# Shaping a minibinder against a Yokenella regensburgei toxin

An arginine stands out from a helix of this toxin from Yokenella regensburgei, offering a partner both a positive charge and a long stem to lie against. Nearby runs a strand that pairs with our 70-residue minibinder.

Target sequence: MDAIFVELPPFERSRALYLSDERFRELQIVLLQNPHAGEVIQHTGGLRKLRFKDVMRGKGTHGGLRIIYYWWQQRMQFLLFTLYNKNEMTDLTKEQCQVLAQLLRQRVRGL

Starting binder: HPITREQALEIAKGAAERHAEVFVVDENTKYEVKQEDDGAWEVIVIRPDGARLFVGITPNGKVDFLHHRR

Structure prediction before any mutation:
Amino acid sequence: MDAIFVELPPFERSRALYLSDERFRELQIVLLQNPHAGEVIQHTGGLRKLRFKDVMRGKGTHGGLRIIYYWWQQRMQFLLFTLYNKNEMTDLTKEQCQVLAQLLRQRVRGL
Amino acid sequence: HPITREQALEIAKGAAERHAEVFVVDENTKYEVKQEDDGAWEVIVIRPDGARLFVGITPNGKVDFLHHRR
């Protein structure tokens, strides 16, 4: 698959805190093998949430990270929006989802 | 046969061209080429504004990861 991973600013700011370069490559492999691995987040225009191991804490997926991304199949791009630790945040707030949904629209449609 | 450094660079340029909508290469773009112990290559394509494209290439010339960072 000839896909490219694109870090958006919230993801870029957080990645080094939670993911070593090696773990990030593992995340990329998971997504390349199954672009639909994450569950769709309702009312966001197609953002997905993937459960991924928490490298900082050594826990499995049960206590791990949440990766918010979009699979833009027409352009072969994975847009990586943000990530967070499950212990710091149970789920995105409605306001956070609205902000991310707008960012997605600007990126994909805006064009 | 394992590819050369020059071939790895050309493969990375080709990858950048295929994704020009994400990462635009110009005459001021710089390249860092590193070979891993297993013969794989990493080419970092660096724009003047600091944006980077990371290209992983197997020893036989297949792109195995492609990642853009601002």
């Amino acid at each position: 698959m000839d896909a490219i991973f694109v870090e958006l600013p919230p993801f870029e700011r957080s990645r080094a805190l939670y993911l070593s370069d090696e773990r990030f490559r593992e995340l990329q492999i998971v997504l390349l093998q199954n672009p639909h691995a994450g569950e769709v987040i309702q009312h966001t225009g197609g953002l997905r949430k993937l459960r991924f191991k928490d490298v900082m804490r050594g826990k499995g997926t049960h206590g791990g990270l949440r990766i918010i991304y979009y699979w833009w199949q027409q352009r072969m791009q994975f847009l990586l929006f943000t990530l967070y630790n499950k212990n710091e945040m149970t789920d995105l707030t409605k306001e956070q989802c609205q902000v991310l949904a707008q960012l997605l629209r600007q990126r994909v449609r805006g064009l | 046969h394992p590819i050369t450094r020059e071939q790895a660079l050309e493969i990375a340029k080709g990858a950048a061209e295929r994704h020009a909508e994400v990462f635009v290469v110009d005459e001021n773009t710089k390249y860092e080429v590193k070979q891993e112990d297993d013969g794989a290559w990493e080419v970092i394509v660096i724009r003047p504004d600091g944006a980077r494209l990371f290209v992983g290439i197997t020893p036989n010339g297949k792109v195995d990861f492609l990642h853009h960072r601002r």

Every structure and effect on binding here comes from computation, not experiment. Each round compares a variant with the parent, the best design up to that point.

## The paired strands and the neighbouring helix

Round 1 makes the mutation L66T in the binder's fourth strand. Carrying it, the binder is predicted to be stronger than the parent. Both residues rest against target I4 and share a backbone hydrogen bond with target F5, while the variant adds packing of binder H19 against target D2 and binder R69 against target E7. Threonine branches close to the backbone and suits strands, so it may steady the pairing. L66T carries forward.

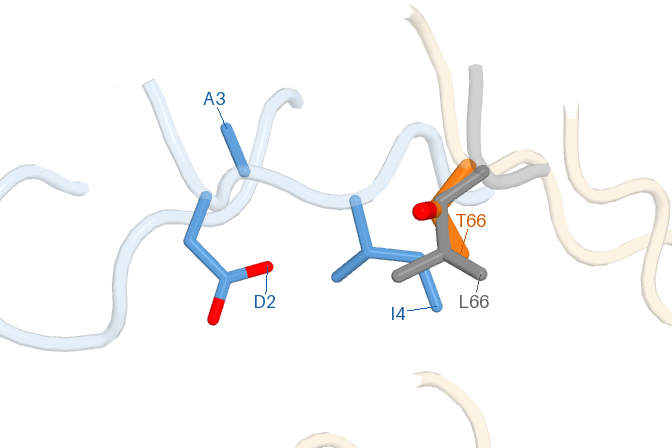
L66T near target D2, A3 and I4, with the old side chain gray, the new one orange and target residues blue. In every panel, a dashed line is a polar contact in that particular model; the description keeps to bonds found in a majority of the models.

Round 2 tries R18D in the binder's first helix. Of the two, parent and variant, the better predicted binder is the parent, by far. Binder R18 forms a salt bridge with target D2, whereas the variant has no reliable placement on the target. Aspartate probably turns that attraction into repulsion.

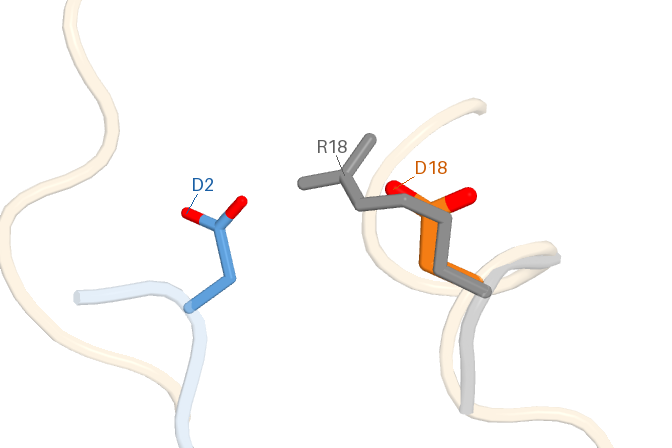
R18D beside target D2.

Round 3 concerns H67Y in the fourth strand: the variant is modelled to bind much more loosely. Binder H67 touches target F5, E7 and F24 and hydrogen-bonds to target E7 and R25. With tyrosine, no convincing complex emerges, perhaps because the longer ring cannot fit while serving those polar partners.

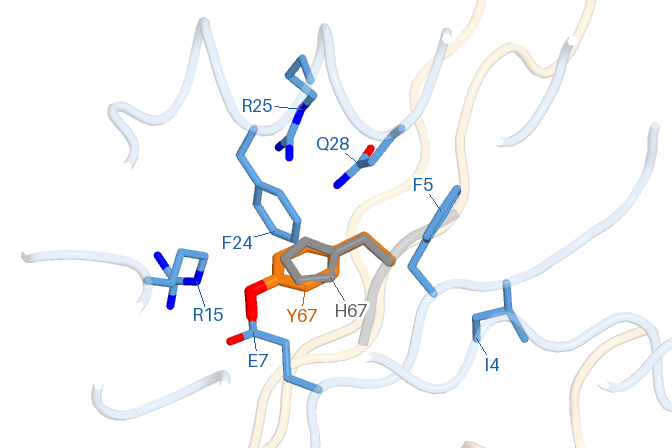
H67Y among target F5, E7, F24 and R25.

In round 4, incorporating H19Y and T66L is expected to reduce affinity. Binder H19, in the first helix, hydrogen-bonds to target D2 and lies along target D2, A3 and I4. The variant's position on the target is uncertain. T66L alone simply restores the starting design, which does have a defined interface, so the added tyrosine is the likelier source of that uncertainty.

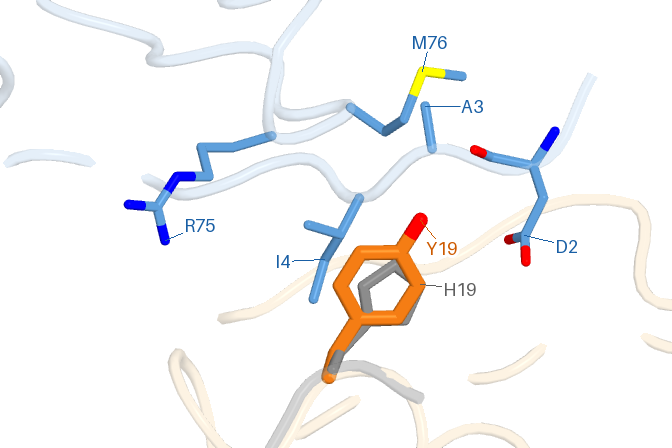
H19Y near target D2, A3 and I4.

## Where the fourth strand meets the target helix

Round 5 introduces F65E. Carrying this mutation, the binder is predicted to be far weaker than the parent. Binder F65 leans on target R25, and although glutamate looks like a natural partner for arginine, the variant finds no dependable bound arrangement. A nearby opposite charge may not repay the cost of stripping water from a carboxylate.

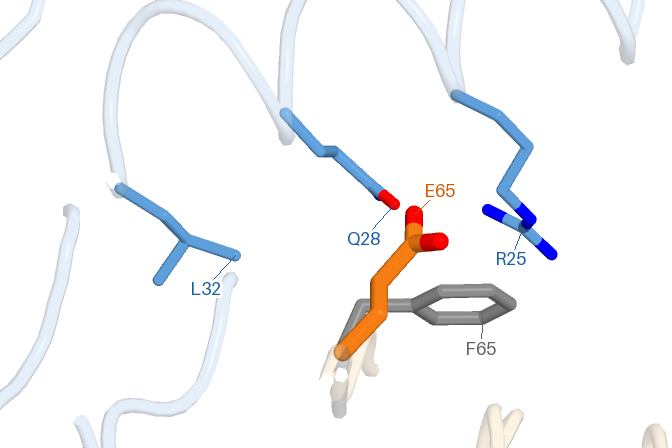
F65E laid onto the parent's pose, with target R25, Q28 and L32.

Round 6 tests F65T at the same position. Between parent and variant, the computation favors the variant. Threonine replaces the ring's packing against target R25 with a hydrogen bond and also touches target Q28. Binder H67 gains packing and a hydrogen bond with that glutamine, and binder V22 reaches target Q77. A small, neutral, polar side chain seems to suit this polar helix face. F65T joins the parent.

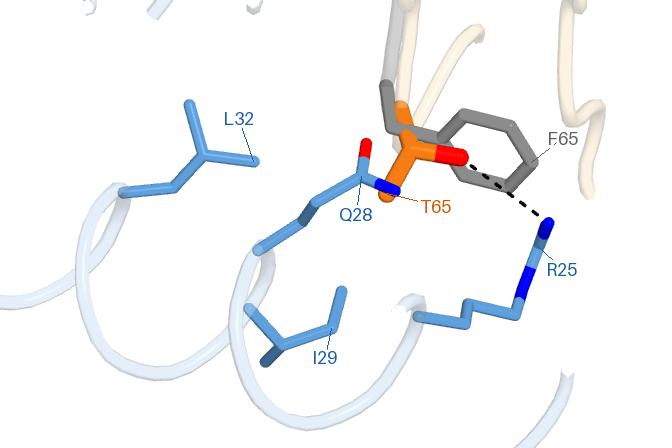
F65T facing target R25, Q28, I29 and L32.

Round 7 pairs H67Q with H68Y, and the modelled binding is much looser. In the parent, binder H67 nestles against target F5, F24 and Q28, while binder H68 makes backbone hydrogen bonds with target F5 and E7. The variant cannot be placed with confidence, and the two mutations cannot be judged separately.

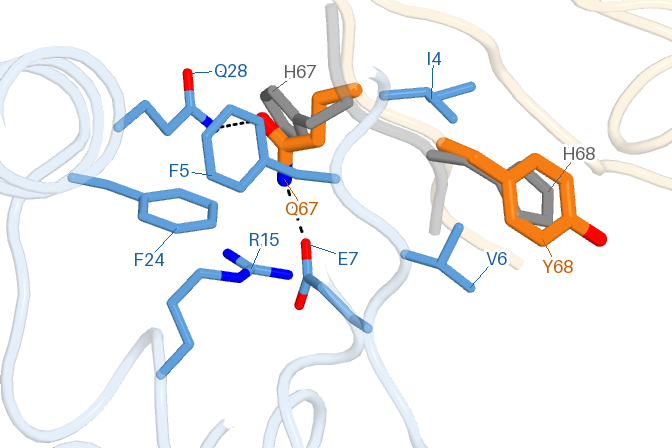
H67Q and H68Y near target F5, E7, F24 and Q28.

## The first helix and its surroundings

In round 8, incorporating R18M is predicted to reduce affinity sharply. Methionine still touches target D2, but the salt bridge goes, and binder H19 loses its contacts with target D2 and A3. Length without charge appears insufficient, and arginine may also help hold its neighbour in position.

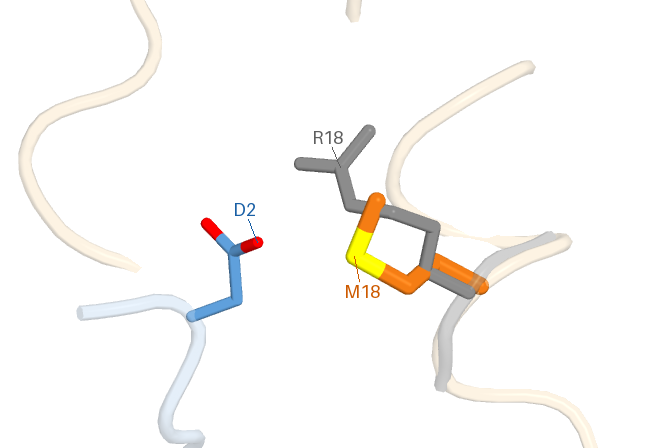
R18M beside target D2.

Round 9 brings E21V. With it, the binder is expected to be far weaker than the parent. Binder E21 forms a salt bridge with target R75 and a hydrogen bond with target Q77. Valine's side chain can make neither, which plausibly explains why no trustworthy complex results.

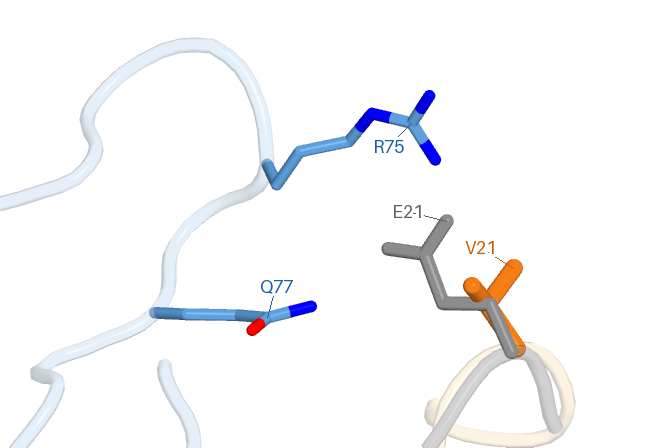
E21V near target R75 and Q77.

Round 10 combines R18F with L53A. Of the two designs, the parent is by far the better predicted binder. Phenylalanine cannot keep the salt bridge to target D2, and alanine shortens a third-strand leucine that only grazes target I4. The variant has no clear binding mode. The other mutations at position 18 cast suspicion on R18F, but L53A is not tested alone.

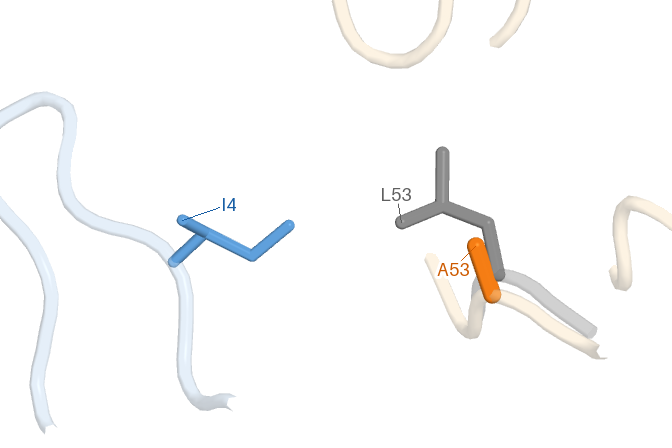
L53A laid onto the parent's pose, with target I4.

## Across the sheet and out to the rims

Round 11 concerns G56Y in the binder's third strand: the variant is modelled to bind more tightly. Glycine scarcely reaches target R25, whereas tyrosine lies against it. A salt bridge from binder D64 to that arginine disappears, so the broad contact offered by the ring apparently outweighs the lost charge pair. G56Y is kept.

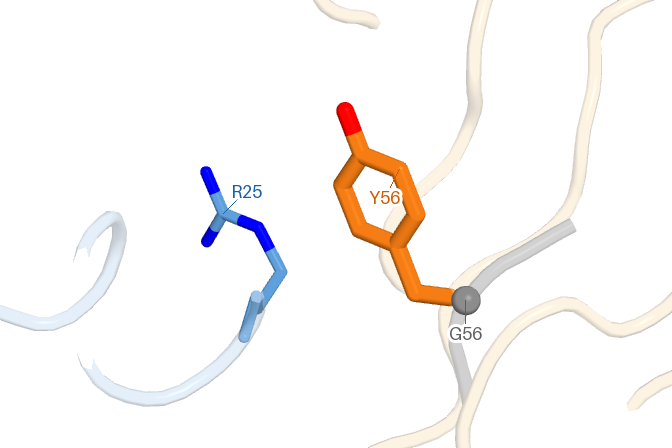
G56Y beside target R25.

In round 12, incorporating H67F is expected to cut affinity steeply. Phenylalanine preserves packing with target F5, F24 and Q28 but loses the hydrogen bonds to target E7 and Q28. Binder R69 trades packing for a salt bridge with target E7, and binder V22 parts from target V6. Filling this site with a ring seems not to be enough without histidine's nitrogens.

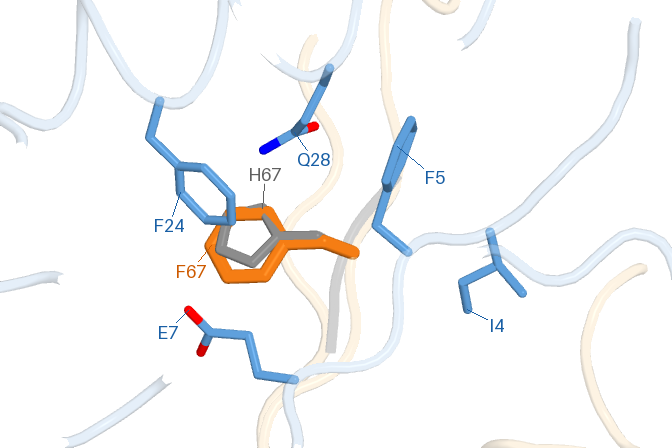
H67F among target F5, E7, F24 and Q28.

Round 13 makes R18N. Carrying it, the binder is predicted to be much weaker than the parent. The short, neutral asparagine hardly reaches target D2, and binder H67 loses its packing against target Q28. Polarity alone is apparently no substitute for a long, positively charged side chain.

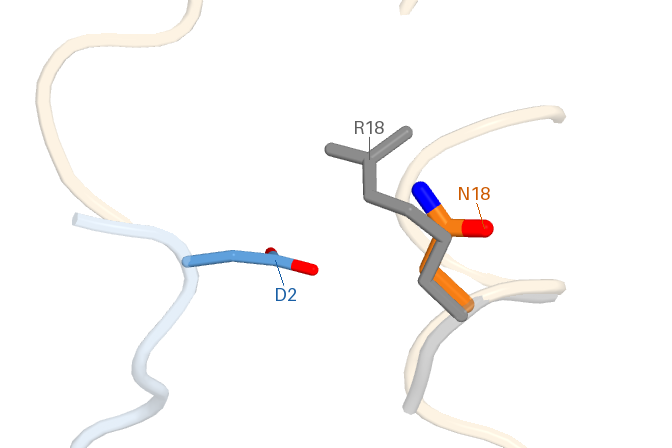
R18N beside target D2.

Round 14 joins Y56F with R70E. Between parent and variant, neither is clearly the better predicted binder. Phenylalanine rests on target R25 as tyrosine does. At the binder's tail, a faint contact with target P9 and E12 gives way to a salt bridge with target R107. The tyrosine hydroxyl may be dispensable, though the two mutations could also offset each other. The parent stays.

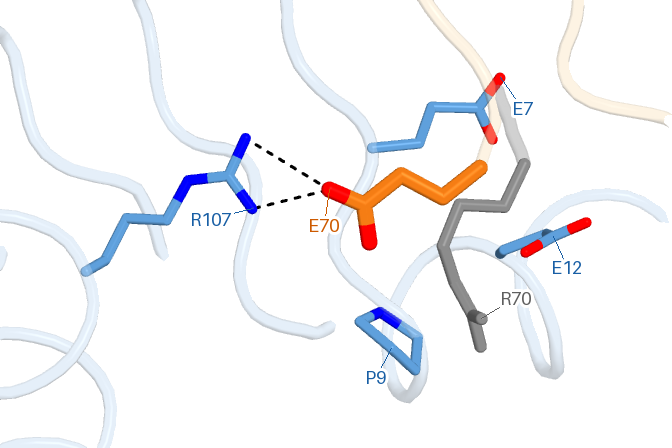
R70E near target P9, E12 and R107.

Round 15 takes R18Y and H19Y together, and the modelled binding is far looser. In the parent, these neighbours grip target D2 through a salt bridge and a hydrogen bond. The variant lacks a credible docked structure, possibly through both lost charge and crowding, with each mutation's share unknown.

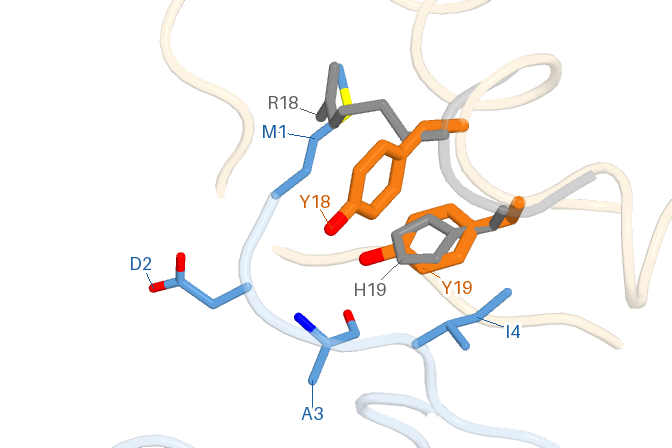
R18Y and H19Y near target M1, D2, A3 and I4.

In round 16, incorporating R69A is predicted to lower affinity greatly. Binder R69, in the fourth strand, lies against target E7 and E12 but also near the like charge of target R15. Alanine removes that repulsion yet keeps only the contact with target E7. Binder H67 loses its hydrogen bond to that glutamate, while binder R70 gains a backbone hydrogen bond with target E12. Spanning both acidic residues probably matters more than avoiding the positive neighbour.

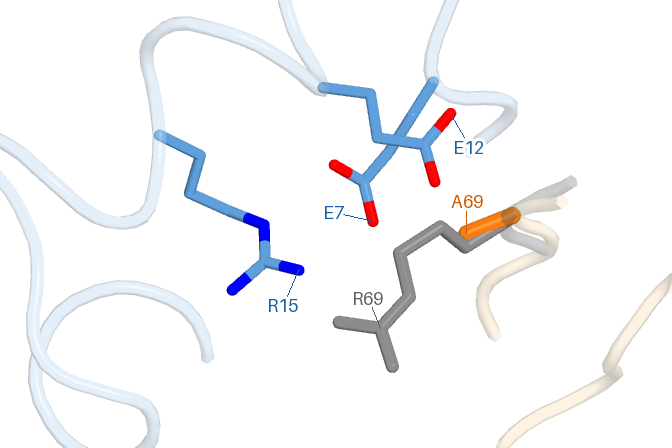
R69A near target E7, E12 and R15.

Round 17 tries H67L. With this mutation, the binder is expected to be far weaker than the parent. Leucine cannot reproduce histidine's hydrogen bonds to target E7 and Q28, and no reliable complex is obtained. The site again seems to need more than hydrophobic bulk.

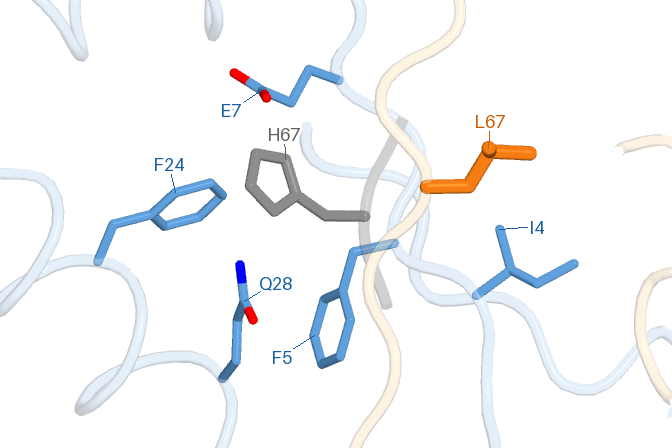
H67L among target F5, E7, F24 and Q28.

Round 18 combines T58S with D64I. Of parent and variant, the better predicted binder is the variant. Binder position 58 sits in a loop and has no lasting target contact with either side chain. In the fourth strand, an aspartate that only brushes target L32 becomes an isoleucine resting on target I29, and binder E42 gains a salt bridge with target R25. The new hydrophobic contact is a plausible contributor, but neither mutation is isolated. Both are kept.

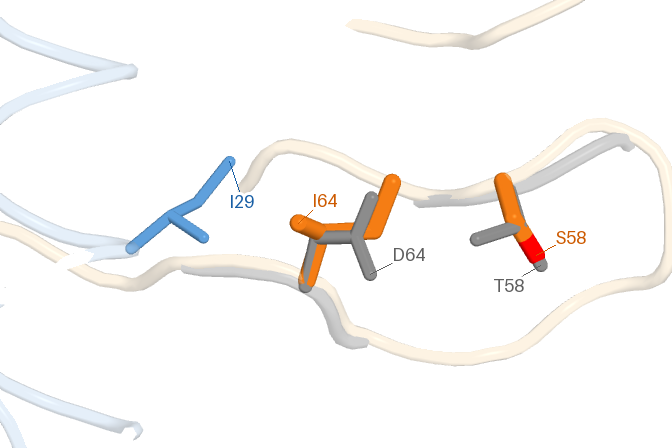
D64I and T58S, with target I29.

## The whole interface

The best design carries G56Y, T58S, D64I, F65T and L66T. Its interface is modelled with confidence, and it is predicted to bind far better than the starting binder.

Its sequence: HPITREQALEIAKGAAERHAEVFVVDENTKYEVKQEDDGAWEVIVIRPDGARLFVYISPNGKVITTHHRR

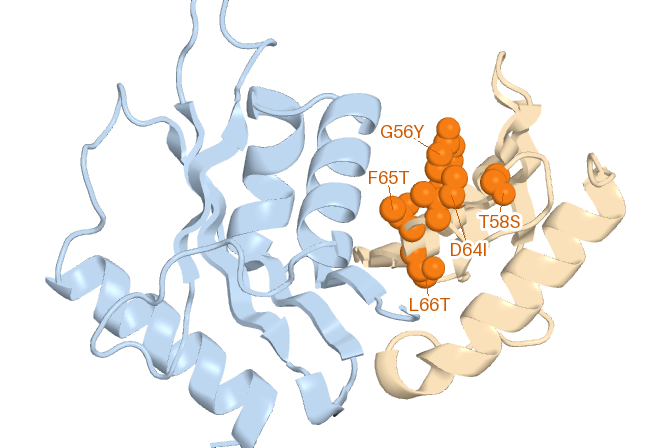
The final complex, with the target pale blue, the binder pale orange and side chains that differ from the start as orange spheres.

The predictions favor a binder whose fourth strand pairs with target F5 and E7 through the backbone of positions 66 and 68. Along that strand, they prefer threonine at 65 and 66, histidine at 67 to combine packing with hydrogen bonds to target E7 and Q28, and arginine at 69 to span target E7 and E12.

In the binder's first helix, they favor complementary charges: arginine at 18 for target D2, supported by histidine at 19, and glutamate at 21 for target R75. Facing the target helix, they favor an aromatic ring at 56 against target R25 and, less certainly, isoleucine at 64 against target I29, tested only alongside serine at 58.

They argue against removing the charges at binder positions 18, 21 and 69, placing glutamate at 65, or exchanging histidine 67 for a larger ring or a purely hydrophobic side chain.